A nanobody against a bacterial DUF503 domain-containing protein

The site on this bacterial DUF503 domain-containing protein is largely helical and crowded with charge. Acidic and basic side chains lie close together around a modest patch of alanine and leucine, so a binder has to cover that patch while accommodating charges of both signs. All structures and binding outcomes described here are computed, not measured.

The target sequence: MPAHCGVMTIELRFPEAQTLKDKRQVLHSLLDRLAARFNLSVAETDGNDLHQRAAIALACVANSPEHCREVLDKALALVESEPRAMVLSVEKEVG

The starting nanobody: QVQLVESGGGLVQAGGSLRLSCAASGNILDLNVMGWYRQTPGSQRELVATILRDRKTGAGNTNYVDSVKGRFTISGDNAKNTVYLQMSSLKPEDTAVYYCNLRDYDSSRSKRYDYWGQGTQVTVSS

This is the structural model for those sequences.
């Protein structure tokens, strides 16, 4: 069976963060939960110096494009269930 | 489509309790996030609590903002498509209009749907 790859980029805002430390606490907790619950690679890709913003990327491999989309949507739902973070934009590509 | 109906708001003394209900009807997808938001006049709505539901796995993971942890509990009744917010140890600063929200995730169409209820007033007097 051919392998399929899915990539998702999420731009986040942390409206209650007062410092970089406040943001990183929430962001790292979120990245850890994503990595623990899903077979995904996760990374912060932008906004390291901003106390209220970050971009993250998630990647998965599956045996169908639909399975990639399902995993990415479960990850997005987890991100959107986090009350300390707000999703500003989402881009997905599955190939 | 999906309709959300909130109930359970009202006036309560500080230290008291209320239970909010949000009944969802219509075609609700397997993967969804239901949550409670609150809003005071002149402010943006803020998220209070969420429950991430996955009907395929039976998952019901919950999250809370720090200001309500240990006082509020979000729970679901899948048989009734209803989500509850049990509010205890209420404080005057919890006074707000509380709104129910549903986010549905449709992987086959790569779409996310966002539904809101009409709101229910909670007033906590000192």
């Amino acid at each position: 069976m051919p392998a399929h790859c899915g990539v998702m980029t999420i731009e986040l805002r942390f409206p209650e963060a007062q410092t970089l430390k406040d943001k990183r606490q929430v962001l790292h907790s979120l990245l850890d939960r994503l990595a623990a619950r899903f077979n995904l690679s996760v990374a912060e890709t932008d906004g390291n110096d901003l106390h209220q913003r970050a971009a993250i990327a998630l990647a998965c491999v599956a045996n169908s494009p639909e399975h990639c989309r399902e995993v990415l949507d479960k990850a997005l739902a987890l991100v959107e269930s986090e009350p300390r973070a707000m999703v500003l934009s989402v881009e997905k590509e599955v190939g | 489509q999906v309709q959300l109906v909130e109930s359970g708001g009202g006036l309560v003394q500080a230290g008291g309790s209320l239970r909010l209900s949000c009944a969802a009807s219509g075609n609700i997808l397997d993967l969804n996030v239901m949550g409670w938001y609150r809003q005071t006049p002149g402010s943006q709505r803020e998220l209070v609590a969420t429950i991430l539901r996955d009907r395929k796995t039976g998952a019901g993971n919950t999250n809370y903002v720090d200001s309500v942890k240990g006082r509020f509990t979000i729970s679901g009744d899948n048989a009734k498509n209803t989500v509850y917010l049990q509010m205890s140890s209420l404080k005057p600063e919890d006074t707000a209009v509380y709104y129910c929200n549903l986010r549905d995730y449709d992987s086959s169409r790569s779409k996310r749907y966002d539904y809101w209820g009409q709101g229910t007033q909670v007033t906590v007097s000192s």

Residues are numbered sequentially along each chain, without an antibody numbering scheme. Every swap is in the nanobody, and each mutant is compared with the parent sequence, meaning the best design up to that point.

1. The first mutant combines L31I in CDR1 with D106E and R112G in CDR3. In the parent, L31 rests on the target's D73, K74 and A77, D106 grazes D73, and R112 forms a salt bridge with E80. By the model, this mutant is much less likely to bind, and no reliable pose emerges. Losing the salt bridge is a plausible cause, but the swaps cannot be separated.

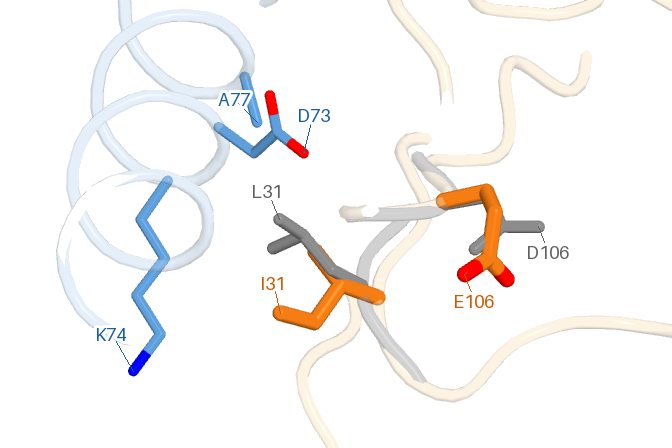
L31I and D106E, overlaid on the parent's pose near the target's D73, K74 and A77, with old side chains gray, new ones orange and target residues blue. Dashes in these pictures mark polar contacts in a single prediction; the description keeps to bonds found in a majority of the models.

2. D106F, S107E and R112L all fall in CDR3. Of the old residues, S107 lies against the target's R69 and E70 and hydrogen-bonds to D73, while D106 skims D73 and R112 pairs with E80. The model makes binding far less likely and cannot place the nanobody with confidence. A glutamate beside the target's acids may be repelled, though the E80 partner is also gone.

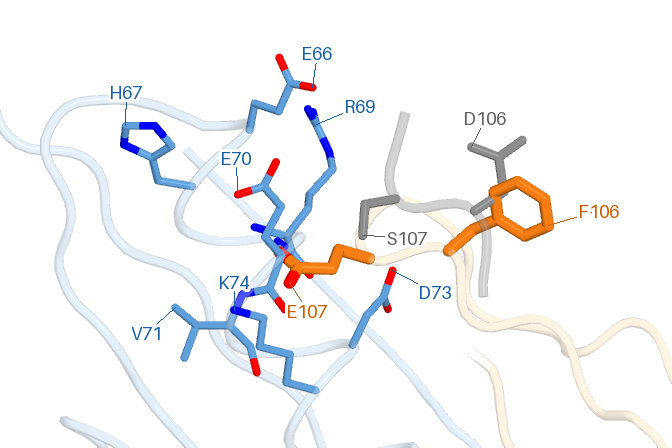
S107E and D106F, overlaid on the parent's pose near the target's R69, E70, D73 and K74.

3. S110A removes a hydroxyl from a CDR3 residue that only brushes the target's R69 and K92. Predicted binding becomes much less likely, with no dependable pose. Such faint contacts do not explain so large an effect.

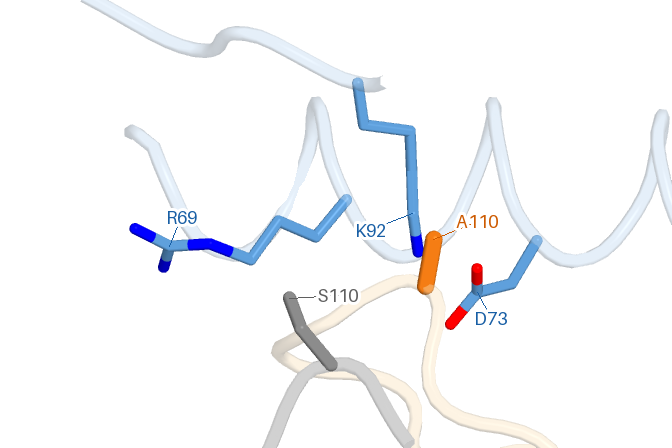
S110A, overlaid on the parent's pose near the target's R69, D73 and K92.

4. M34V changes a CDR1 residue that makes no lasting contact with the target. This mutant is more likely to bind, by the model, and becomes the parent sequence. The valine makes no steady contact either, so any benefit is presumably indirect, perhaps through how it supports the loop.

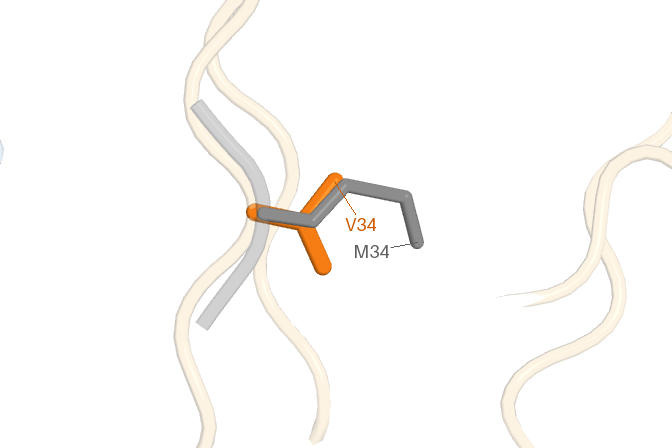
M34V, with no target residue close enough to be drawn.

5. R103Y puts an aromatic ring in CDR3, where the arginine of the current parent only just reaches the target's E80. The modelled likelihood of binding is about the same, and the parent stays. The tyrosine does lie against E80, but that contact apparently brings no net gain.

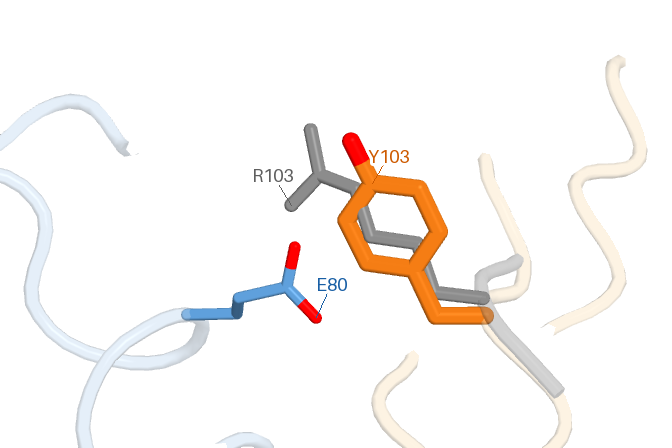
R103Y beside the target's E80.

6. R103K replaces the same arginine, with its marginal touch on the target's E80. The model finds this mutant more likely to bind, and it takes over as parent. The lysine packs against E80. Since tyrosine does so too, the advantage may come from combining that fit with a positive charge near the acid.

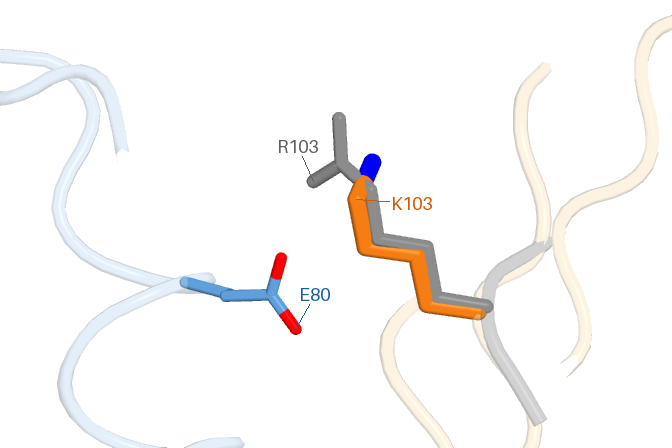
R103K beside the target's E80.

7. T50V in CDR2 comes with S107A and S110Q. T50 hydrogen-bonds to the backbone of the target's S81, S107 bonds to D73 and through its backbone to R69, and S110 grazes R69 and K92. The mutant is less likely to bind, by the model. V50 still touches S81 but loses the hydrogen bond, A107 bonds to R69 and D73 through backbone alone, and Q110 leans on R69. The nanobody's V33 and V65 also lose contact with the target's S81 and P83, respectively. The missing hydroxyls at 50 and 107 are reasonable suspects, though neither is isolated.

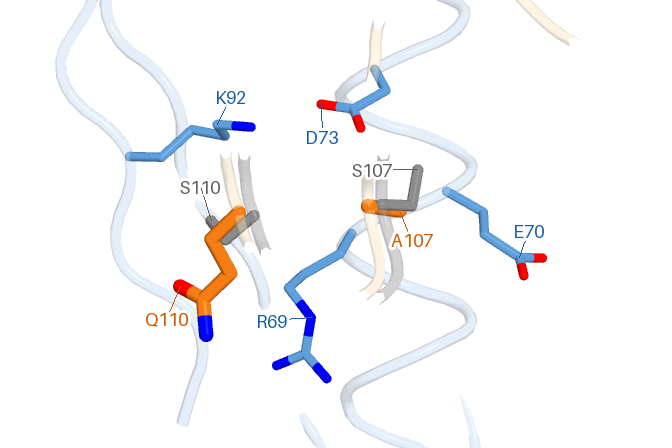
S107A and S110Q among the target's R69, E70, D73 and K92.

8. S107K puts a long cation in place of the serine that sits against the target's R69 and E70 and bonds to D73. Binding is far less likely in the model. The lysine gains a salt bridge with E70 but gives up the bonds to R69 and D73, and the nanobody's Y105 comes off D73. The position probably needs a side chain small enough to let the loop lie close.

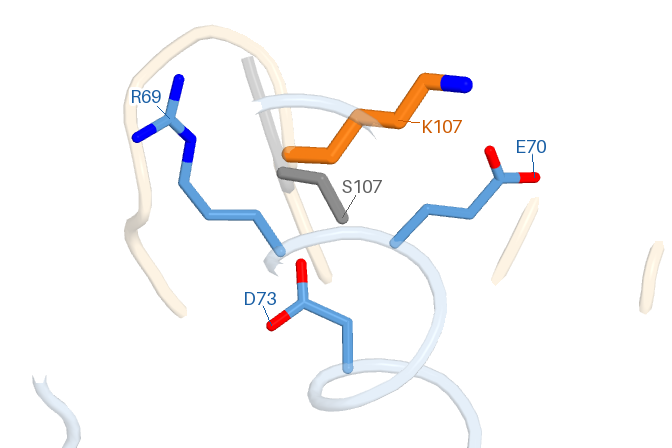
S107K near the target's R69, E70 and D73.

9. Y105F takes the hydroxyl off a CDR3 tyrosine that covers the target's D73, L76 and A77 and hydrogen-bonds to E80. By the model, the result is less likely to bind. The ring keeps its packing, and the nanobody's V33 now touches E80, but the hydrogen bond is gone. That points to the hydroxyl as a useful anchor.

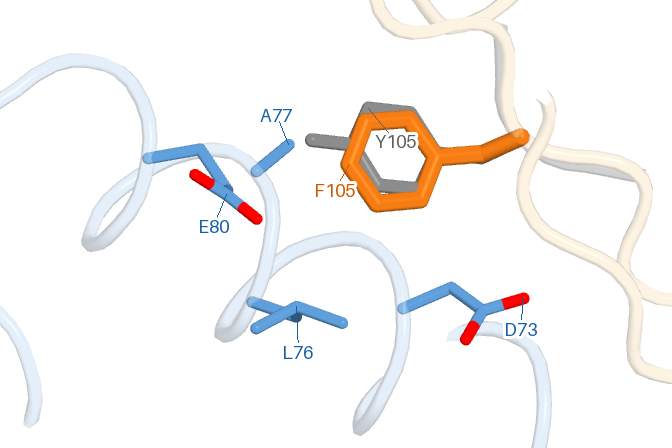
Y105F against the target's D73, L76, A77 and E80.

10. K56D reverses the charge of a CDR2 residue with no steady target contact. The model rates this mutant about as likely to bind as the parent, which is kept. The aspartate forms a salt bridge with the target's K74, but an exposed ion pair may do little more than repay the cost of displacing water.

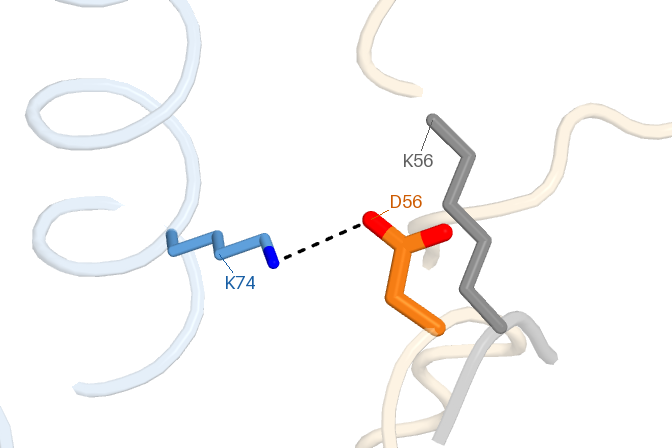
K56D beside the target's K74.

11. T50P, D54E and S110R are made together. T50 bonds to the backbone of the target's S81, while D54 in this parent only skims K74, and S110 brushes R69 and K92. The combination is predicted to be much less likely to bind. E54 makes a salt bridge with K74, but P50 touches S81 and P83 without the hydrogen bond, and R110 presses a positive charge against R69. The lost bond and the repulsion could both contribute.

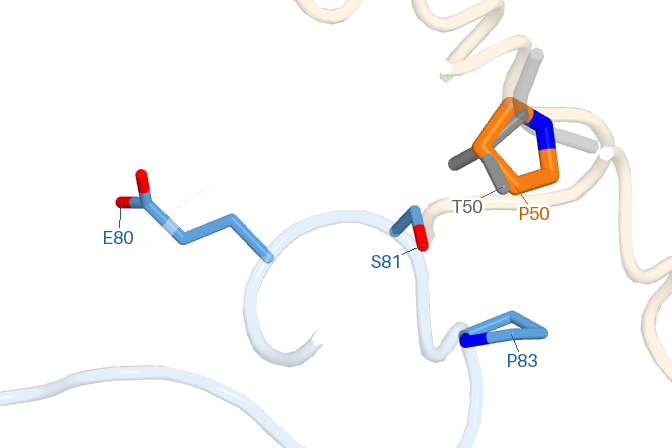
T50P near the target's E80, S81 and P83.

12. L52W in CDR2 joins S110Q and R112N. L52 sits on the target's A77, L78 and S81, S110 lightly touches R69 and K92, and R112 pairs with E80. The model gives a far lower likelihood of binding and no trustworthy pose. Tryptophan may be too bulky for the patch, and asparagine cannot keep the salt bridge, but the blame cannot be assigned.

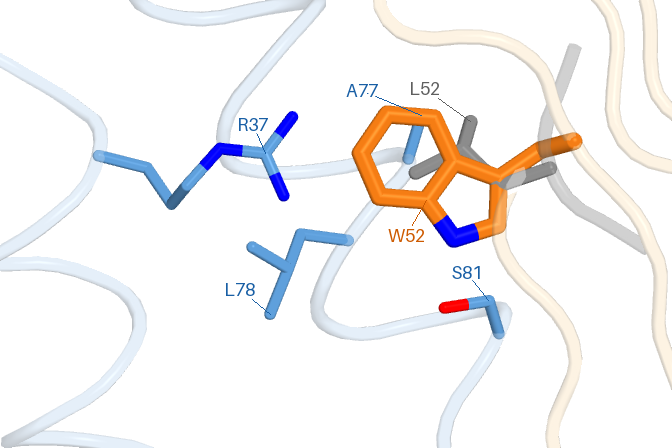
L52W, overlaid on the parent's pose near the target's R37, A77, L78 and S81.

13. K56D returns, this time with D104Q and S110N. Neither K56 nor D104 holds a steady target contact, and S110 just reaches the target's R69 and K92. This mutant is more likely to bind, by the model, and all three swaps pass into the parent sequence. D56 pairs with K74, Q104 has no steady contact, and N110 lies against R69 and hydrogen-bonds to K92. Because K56D alone is neutral, the gain probably involves the other swaps. The asparagine offers the most visible explanation, but it is never tested alone.

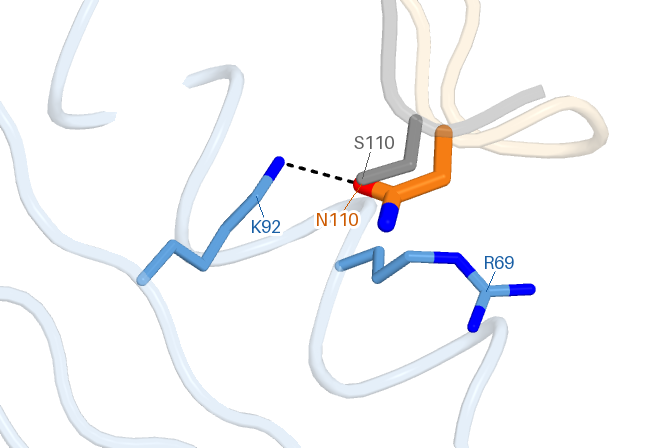
S110N beside the target's R69 and K92.

14. D56E lengthens the acid that pairs with the target's K74. The predicted chance of binding is essentially unchanged, so the aspartate stays. Glutamate makes the same salt bridge, which suggests that the exact reach matters little here.

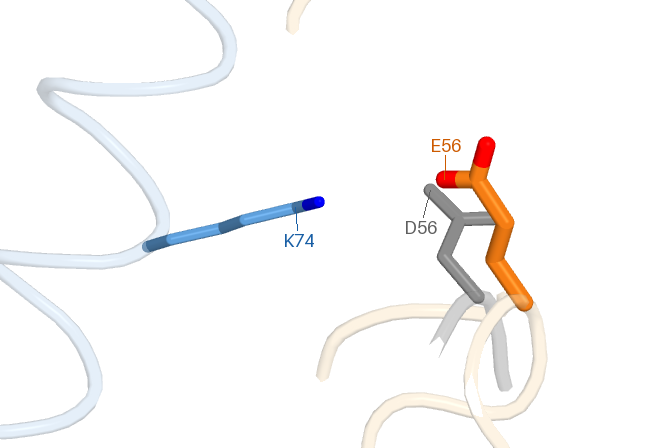
D56E beside the target's K74.

15. D56K is combined with Y105L and D106E. D56 pairs with the target's K74, Y105 covers D73, L76 and A77 and bonds to E80, and D106 grazes D73. By the model, binding is much less likely. K56 and E106 make no steady contact, and L105 keeps only D73 and L76. The nanobody's S107 loses its hold on the target's R69 and E70, and its V65 leaves P83. New contacts from nanobody V33, N110 and R112 to target E80, K92 and V90, respectively, do not compensate. Given the Y105F result, losing the tyrosine is probably part of the cause.

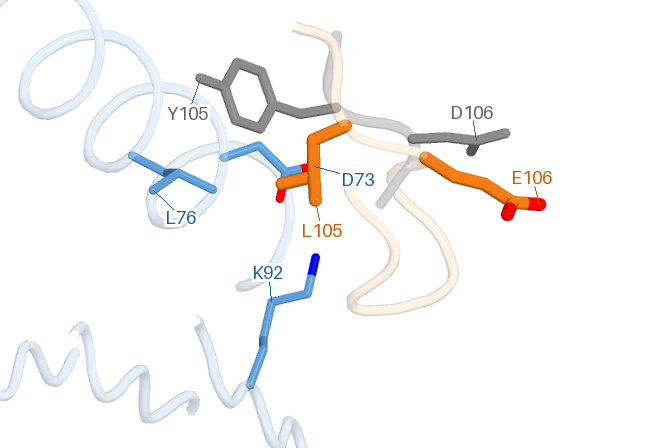
Y105L and D106E near the target's D73, L76 and K92, with the parent overlaid on the mutant's pose.

16. S107E now appears alone, replacing the serine that bonds to the target's R69 and D73 and touches E70. The mutant is far less likely to bind in the model, which finds no convincing pose. Since lysine also does badly here, size is the likely common problem, with repulsion from E70 and D73 perhaps adding to it.

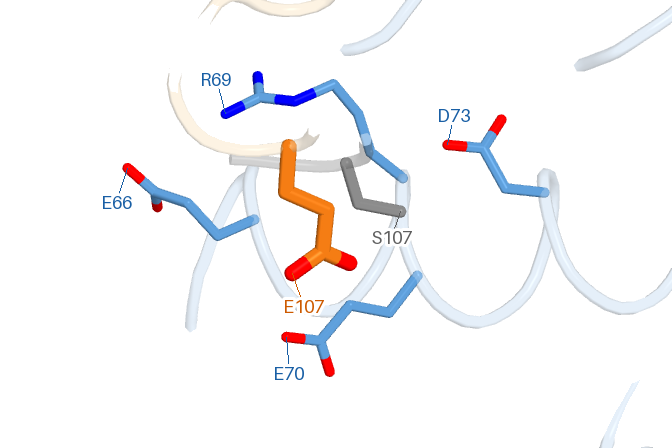
S107E, overlaid on the parent's pose near the target's E66, R69, E70 and D73.

17. L52S puts a small polar residue in place of the leucine resting on the target's A77 and L78. The model judges it less likely to bind, and the parent stands. The serine makes no steady contact, presumably leaving that nonpolar patch poorly covered.

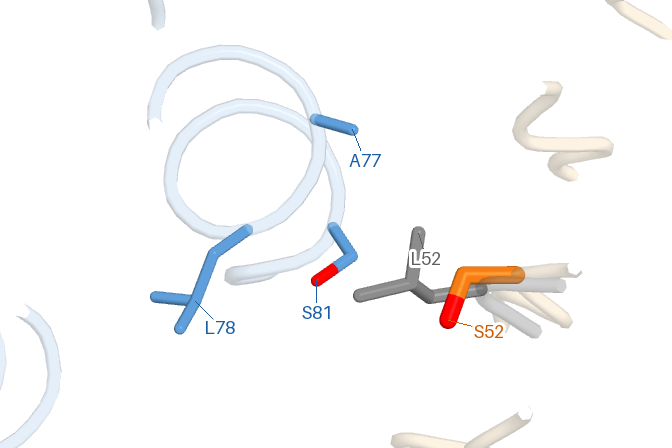
L52S near the target's A77, L78 and S81.

The best design is the mutant from trial 13, which carries M34V, K56D, R103K, D104Q and S110N. By the model, it is much more likely to bind than the starting nanobody, and its interface is predicted with confidence.

Its sequence: QVQLVESGGGLVQAGGSLRLSCAASGNILDLNVVGWYRQTPGSQRELVATILRDRDTGAGNTNYVDSVKGRFTISGDNAKNTVYLQMSSLKPEDTAVYYCNLKQYDSSRNKRYDYWGQGTQVTVSS

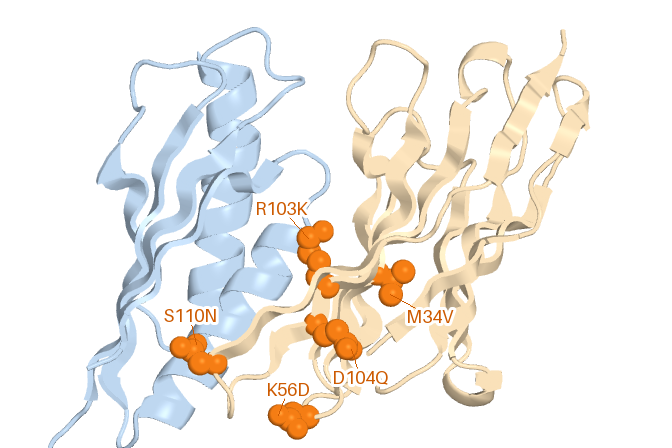
The final complex, with the target pale blue, the nanobody pale orange and the side chains that differ from the start as orange spheres.

The predictions favor nonpolar cover around the target's A77, edged with well-placed hydrogen bonds. The nanobody's L31, V33, L52 and Y105 provide the cover, with leucine preferred to serine at 52 and a tyrosine hydroxyl at 105 to reach the target's E80. Position 107 suits a small serine that bonds to the target's D73 and lets the backbone meet R69. Lysine at 103 is favored beside E80, as is valine at 34, away from the interface.

Support is less direct for the nanobody's N110 against the target's R69 and K92, R112 against E80, and T50 against S81, since the relevant swaps come in combinations. Framework residues L47, N63 and V65 rest on the target's P83 but are never varied. An acid at nanobody position 56 pairs with the target's K74, though it adds little alone. The predictions argue against long charged side chains at 107, alanine at 110 and loss of the tyrosine at 105, and they give no reason to trade close packing and hydrogen bonds for an extra salt bridge.